Side-chain swaps in a nanobody against a Prevotella protein

The target was a YhcH/YjgK/YiaL family protein from an unclassified Prevotella.

Target sequence: MVIDTIENLEKYVSLNPLFKDVVEFIKSNRLDDLEVGKYAIKGADLFVNIQMAKCKSKDIALLETHKKMIDIQIPLSAPETYGYTPLCDLPEAEYNEEKDITKYAGEANTYVTCKPGEFAIFFPQDGHAPCISGEAEIKKAIFKVLA

Starting nanobody, numbered sequentially along the chain: QVQLVESGGGLVQAGGSLRLSCAASGRTDLISMMGWFRQAPGKEREIVGAIFITNGAKYYADSVRGRVTISRDYAQNTVYLQMNSLKPEDTAVYYCAALEVIFDDDTDTSYDELYWGQGTQVTVSS

Predicted complex (target, then binder):
Amino acid sequence: MVIDTIENLEKYVSLNPLFKDVVEFIKSNRLDDLEVGKYAIKGADLFVNIQMAKCKSKDIALLETHKKMIDIQIPLSAPETYGYTPLCDLPEAEYNEEKDITKYAGEANTYVTCKPGEFAIFFPQDGHAPCISGEAEIKKAIFKVLA
Amino acid sequence: QVQLVESGGGLVQAGGSLRLSCAASGRTDLISMMGWFRQAPGKEREIVGAIFITNGAKYYADSVRGRVTISRDYAQNTVYLQMNSLKPEDTAVYYCAALEVIFDDDTDTSYDELYWGQGTQVTVSS
């Protein structure tokens, strides 16, 4: 898991061959101004979803992992809290291959808040519970990056 | 579109046992998880335990670990919470919950929809 400011995202480009393209997309676009939708950047290997996410309280947020894709999550309108638990601390659960997701019940080991102007990177080993907030909805960007 | 009906709450002496049940009806084919939450007066609602429908994996909160068991009747879409060695601090309204994971194929995203029962009171006297 990596959490930092958007200005520092370029310091992490050595972690994945497509992260430079994420940085370039952010430099070329104001994410705040993009309409809700899916934007392909490098075919199926790199895309971004701009969405109005429904928020939930901490006690009902589920942890999830992805095997194929890395998440770079960026809150745009208000702070977002993420639950975090490393995969080694998660019980075995069935992977949905079609949707690239595994869901887990239980409280996260740690909760961290990102505000607009910050990002969170979740790798396949990073169990995360997104969309925790006191807001009804938040605008956010979710980059999906081939791991 | 999912309806949850709880039963089995009541008054019990400390050290006693209760079995709560939750029957799910309606569009139950997309439910991925069922579980139990509780809310004591003046406290936030907290998870007690859950069962994942597809693989039977179970979770229990630390505060109840070793004292509760979740089970499922697959034929009747019913989830049970067996609570043993009850303590006064277990006094709360107990809610059944069911989770549907909704996938949006247009954006390749998912979001969670949570359904709640009406709650059943559990009171543990000293």
């Amino acid at each position: 898991m990596v959490i930092d400011t958007i200005e520092n995202l370029e310091k992490y480009v050595s972690l994945n061959p497509l992260f430079k393209d994420v940085v370039e997309f952010i430099k070329s676009n104001r994410l705040d101004d993009l309409e809700v939708g899916k934007y392909a950047i490098k075919g199926a290997d790199l895309f971004v979803n701009i969405q109005m996410a429904k928020c939930k309280s901490k006690d009902i947020a589920l942890l999830e992992t992805h095997k194929k894709m890395i998440d770079i999550q960026i809150p745009l309108s208000a702070p977002e809290t993420y639950g975090y638990t490393p995969l080694c601390d998660l019980p075995e659960a069935e992977y949905n291959e079609e949707k690239d997701i595994t869901k887990y019940a239980g409280e996260a080991n740690t909760y961290v808040t990102c505000k607009p102007g910050e990002f969170a990177i979740f790798f396949p080993q990073d169990g995360h519970a997104p969309c925790i907030s006191g807001e009804a909805e938040i605008k956010k960007a979710i980059f999906k990056v081939l791991a | 579109q999912v309806q949850l009906v709880e039963s089995g709450g009541g008054l019990v002496q400390a050290g006693g046992s209760l079995r709560l049940s939750c029957a799910a009806s309606g569009r139950t084919d997309l439910i991925s998880m069922m579980g139990w939450f509780r809310q004591a007066p003046g406290k936030e609602r907290e998870i007690v335990g859950a069962i994942f429908i597809t693989n039977g994996a179970k979770y229990y909160a630390d505060s109840v670990r070793g004292r509760v068991t979740i089970s499922r009747d697959y034929a009747q879409n019913t989830v049970y919470l067996q609570m043993n060695s009850l303590k006064p601090e277990d006094t709360a309204v107990y809610y059944c919950a069911a989770l549907e994971v909704i996938f949006d194929d247009d954006t390749d995203t998912s979001y969670d929809e949570l359904y709640w029962g009406q709650g059943t009171q559990v009171t543990v006297s000293s």

All structures and binding effects described here were computed, and none was measured in a laboratory.

The first step paired Leu99Met with Phe103Ile in the nanobody's CDR3 and was predicted to diminish binding. Leu99 had rested against target Leu62, and Phe103 against target Lys99 and Ile101. The variant could not be placed reliably, leaving the responsible swap unknown.

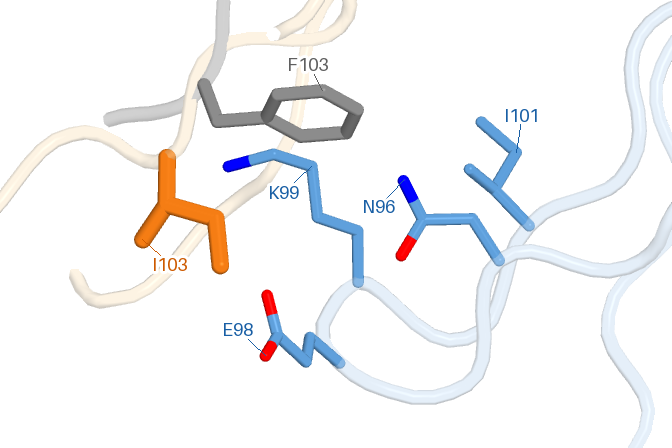
Phe103Ile near target Lys99 and Ile101, with the old side chain gray, the new one orange and target residues blue. In every panel, a dashed line is a polar contact in that particular model; some don't hold up in repeat predictions, and the text doesn't count them.

Phe52Tyr in CDR2 and Leu114Lys in CDR3 together made a poorer predicted binder. Phe52 had lain against target Lys103 and Tyr104, and Leu114 against target Ile60. No dependable pose emerged, though a charge beside that nonpolar isoleucine was a plausible liability.

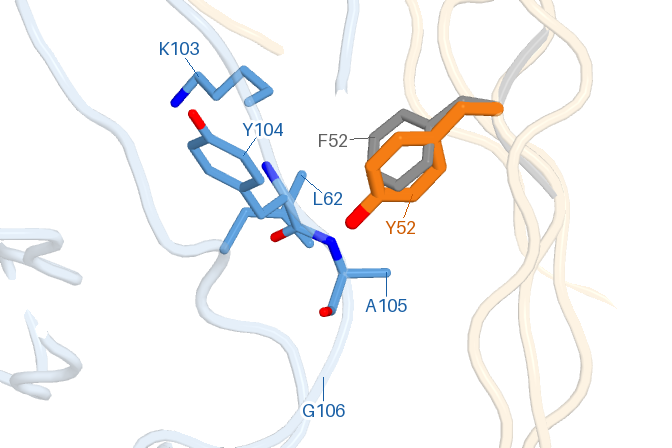
Phe52Tyr, overlaid on the parent's pose, near target Lys103 and Tyr104.

Thr54His in CDR2 with Glu113Trp in CDR3 was predicted to be severely damaging. Thr54 had hydrogen-bonded to target Glu94, while Glu113 only grazed target Lys54. Both replacements were bulkier, but the pose was too uncertain to show whether crowding mattered.

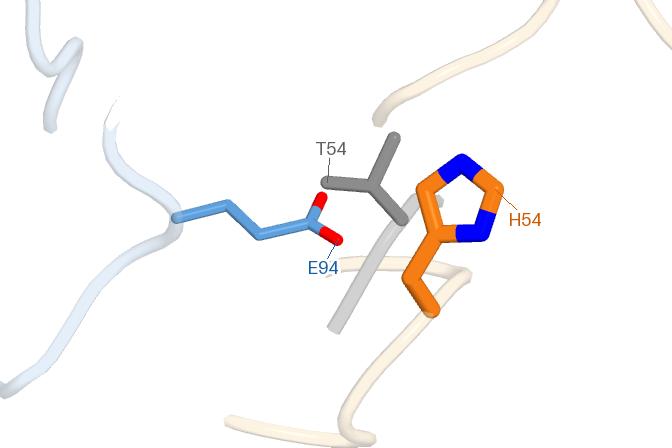
Thr54His beside target Glu94.

The CDR3 swaps Phe103Tyr and Thr107Leu were predicted to be tolerated, without displacing the parent, the best design so far. Tyr103 kept the contacts with target Lys99 and Ile101. Leu107 reached target Gly37 and retained the hydrogen bond to target Asn49, which used the backbone and so could survive a side-chain change.

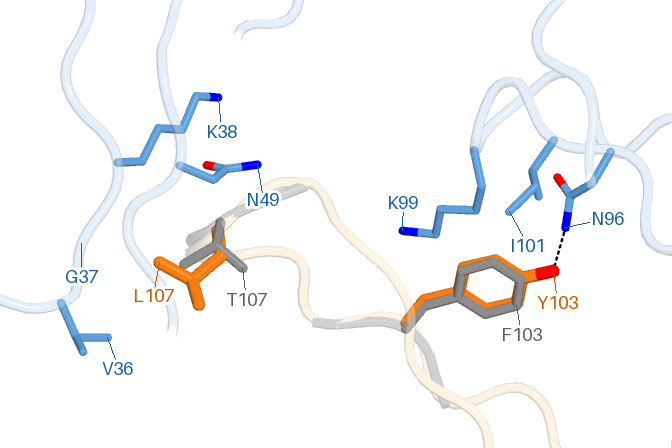
Thr107Leu and Phe103Tyr near target Gly37, Asn49, Lys99 and Ile101.

With Ala50Val in CDR2 and Val101Glu in CDR3, the nanobody was predicted to bind more weakly. Ala50 had only brushed target Ala105, whereas Val101 had leaned on target Lys103. Glutamate might have paired with that lysine, but no trustworthy pose supported the idea.

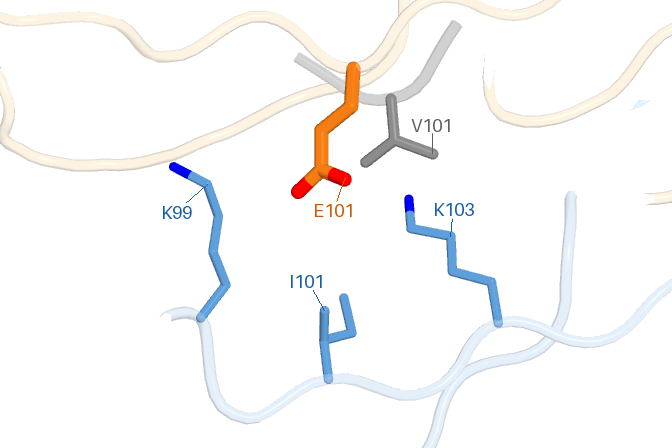
Val101Glu near target Lys99, Ile101 and Lys103.

Asp108Lys and Leu114Ile, both in CDR3, were computed to be about neutral, and the parent stayed. Position 108 lost its salt bridge to target Lys38 but still touched target Phe47, and Ile114 still met target Ile60. A new backbone hydrogen bond from the nanobody's Asp106 to Lys38 may have compensated.

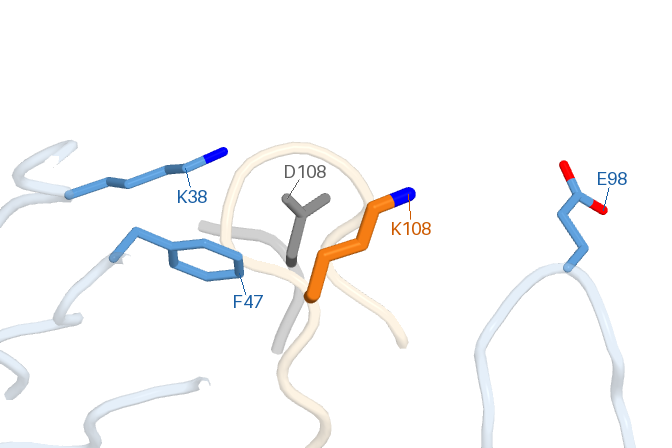
Asp108Lys near target Lys38 and Phe47.

Combining Tyr59Asp in CDR2 with Ser110Pro in CDR3 was computed to be unfavorable. Tyr59 had covered target Ala105 and Gly106, while Ser110 scarcely reached target Ile101 and Lys103. The pose was unreliable, so either losing the ring or constraining the loop could have been responsible.

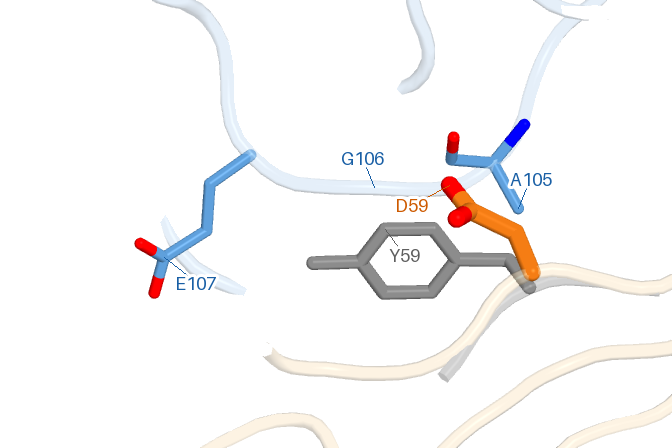
Tyr59Asp, overlaid on the parent's pose, near target Ala105 and Gly106.

Tyr111His and Leu114Phe in CDR3 were predicted to boost binding, and this design became the parent. Position 111 remained at the fringe of target Lys54. Phe114 spanned target Ile60 and Leu62, where leucine had reached only Ile60. That wider hydrophobic contact was a likely explanation, although neither swap was tried alone. Meanwhile, the nanobody's Met33 and Leu99 lost their packing against Leu62, and Thr54 its hydrogen bond to target Glu94.

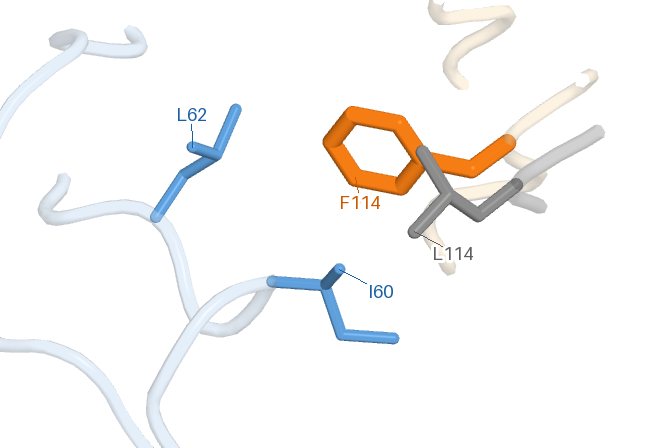
Leu114Phe beside target Ile60 and Leu62.

Val101Ala alone gave a poorer predicted binder. Alanine no longer held contact with target Lys103, and the salt bridge between the nanobody's Asp108 and target Lys38 disappeared too. Position 101 apparently needed enough bulk to reach the lysine.

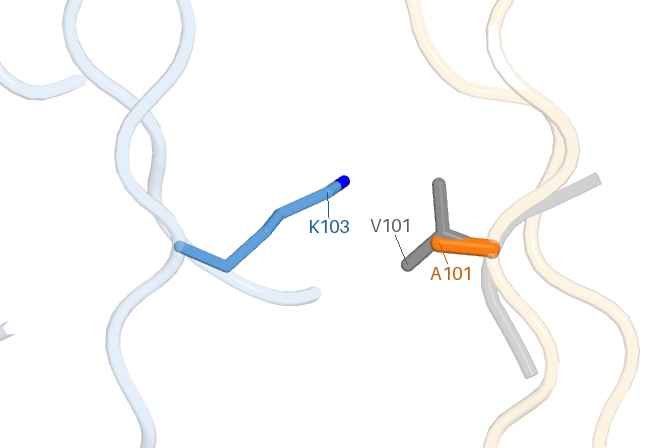
Val101Ala beside target Lys103.

The next step, Val101Ile with Thr107Tyr, was predicted to be advantageous and supplied the new parent. The nanobody's Ile101 kept the contact with target Lys103. Tyr107 added packing against target Gly37 and Lys38 while preserving the backbone bond to target Asn49, and Thr54 regained its bond to target Glu94. Either larger side chain could have filled the interface better.

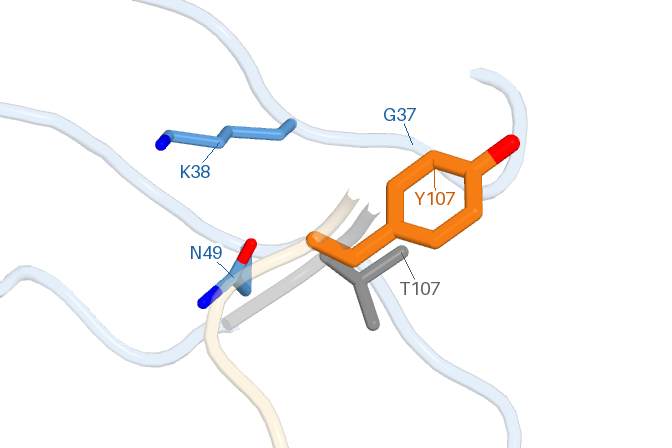
Thr107Tyr near target Gly37, Lys38 and Asn49.

Tyr107Leu left predicted binding essentially unchanged, so tyrosine stayed. Leucine made the same contacts with target Gly37, Lys38 and Asn49, suggesting that an aromatic ring was unnecessary here.

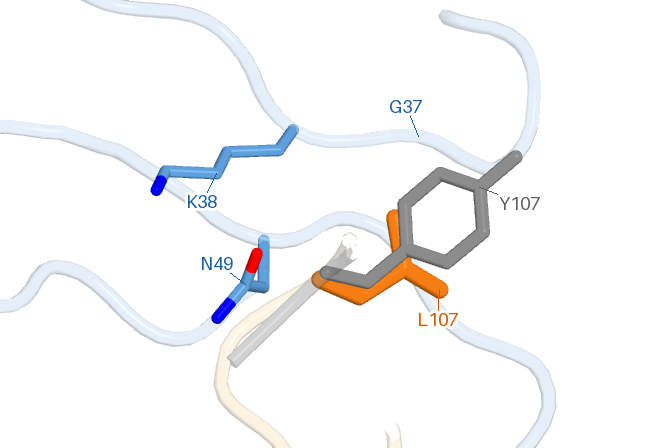
Tyr107Leu near target Gly37, Lys38 and Asn49.

The nanobody swap Ile101Lys was computed to be strongly unfavorable. Steady contact with target Lys103 vanished and the pose shifted, separating Phe52 from target Tyr104, Phe103 from target Ile101, and Tyr107's backbone from target Asn49. Repulsion between the lysines may have contributed. Given the alanine and glutamate variants, the broader inference was that this position suited a branched hydrophobe against the nonpolar stem of Lys103.

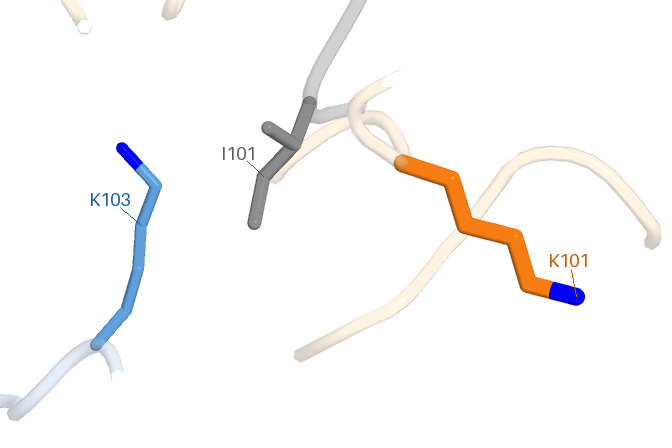
Ile101Lys beside target Lys103.

A design carrying Thr54Ile and Asp108Leu was predicted to bind far more weakly. Ile54, lacking a hydroxyl, lost the hydrogen bond to target Glu94. Leu108 gave up the salt bridge to target Lys38 and lay against target Phe47 and Lys99. Each bond had been lost before without a predicted penalty, so neither loss alone explained the result. Losing both, or placing greasy groups beside charges, may have been the problem.

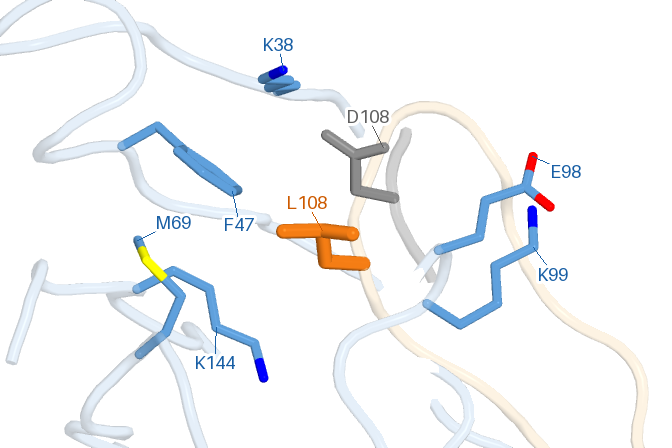
Asp108Leu among target Lys38, Phe47 and Lys99.

Phe52Trp by itself was computed to be favorable and was carried forward. Phenylalanine had touched target Lys103, Tyr104 and Ala105. Tryptophan kept the first two and extended to target Leu62, which the nanobody's Met33 relinquished. The larger ring probably connected these surfaces more effectively.

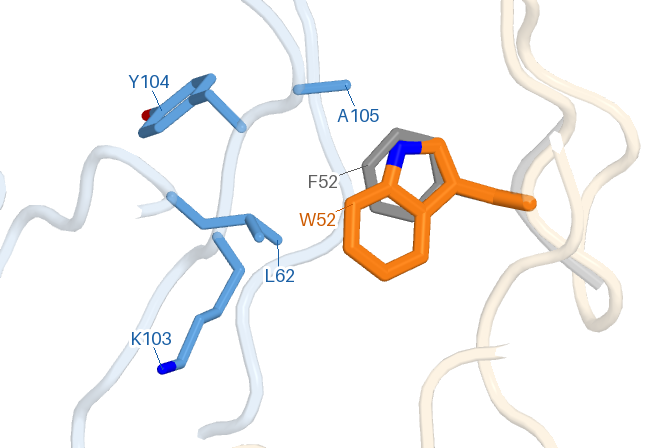
Phe52Trp near target Leu62, Lys103, Tyr104 and Ala105.

Phe114Asp was predicted to diminish binding. Where the ring had covered target Ile60 and Leu62, aspartate merely skimmed Ile60, and the pose moved. A new salt bridge from the nanobody's Glu113 to target Lys54 did not make up for it, consistent with this patch needing nonpolar cover.

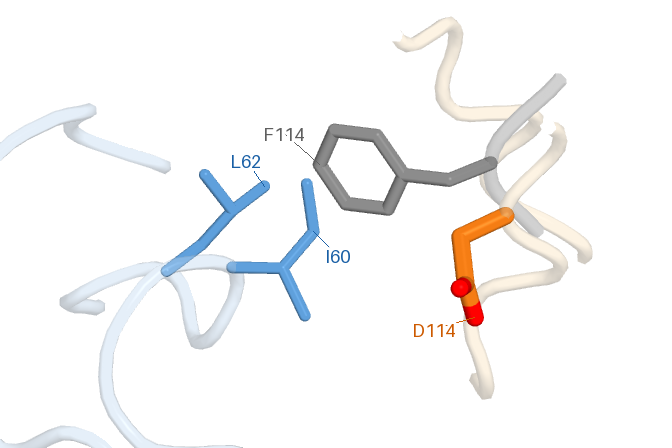
Phe114Asp beside target Ile60 and Leu62.

Leu99Val plus Thr109Asp in CDR3 was predicted to be damaging. Position 99 stayed marginal to target Leu62, while Asp109 lost threonine's contact with target Asn49 and hardly reached target Gln51. The nanobody's Trp52 also parted from target Leu62 and Tyr104, and its framework Phe37 from target Ile60. These wider losses may have mattered, but could not be assigned to either swap.

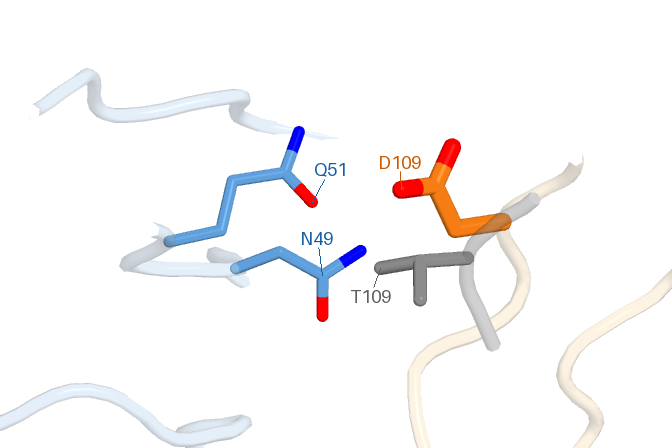
Thr109Asp near target Asn49 and Gln51.

The best design overall carried Phe52Trp, Val101Ile, Thr107Tyr, Tyr111His and Leu114Phe. It was a far better predicted binder than the starting nanobody, with a confidently modelled interface.

Final sequence: QVQLVESGGGLVQAGGSLRLSCAASGRTDLISMMGWFRQAPGKEREIVGAIWITNGAKYYADSVRGRVTISRDYAQNTVYLQMNSLKPEDTAVYYCAALEIIFDDDYDTSHDEFYWGQGTQVTVSS

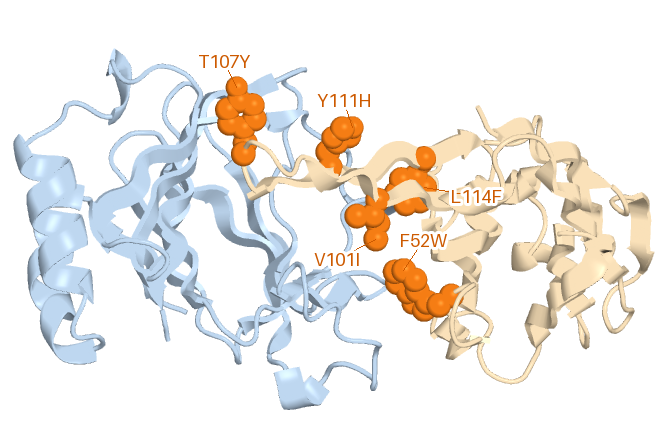
The final complex, with the target pale blue, the nanobody pale orange and side chains differing from the start as orange spheres.

For this target, the predictions favor generous nonpolar cover of its Ile60, Leu62 and Lys103. On the nanobody, that means tryptophan at 52, a branched hydrophobe such as isoleucine at 101, and phenylalanine at 114, supported by framework Phe37 and Trp116. Position 107 accepts tyrosine or leucine while its backbone bonds to target Asn49. Rings at 59 and 103 also line the interface, though their importance was never isolated.

The modelled polar contacts pair the nanobody's Asp105 with target Lys99, Asp112 with target Lys56 and Lys103, Arg45 with target Asp59, and Thr54 with target Glu94. Asp108 meets target Lys38, but appears more negotiable. The predictions argue against charge at nanobody positions 101 and 114, against shrinking 101, and, less certainly, against bulky replacements for Thr54.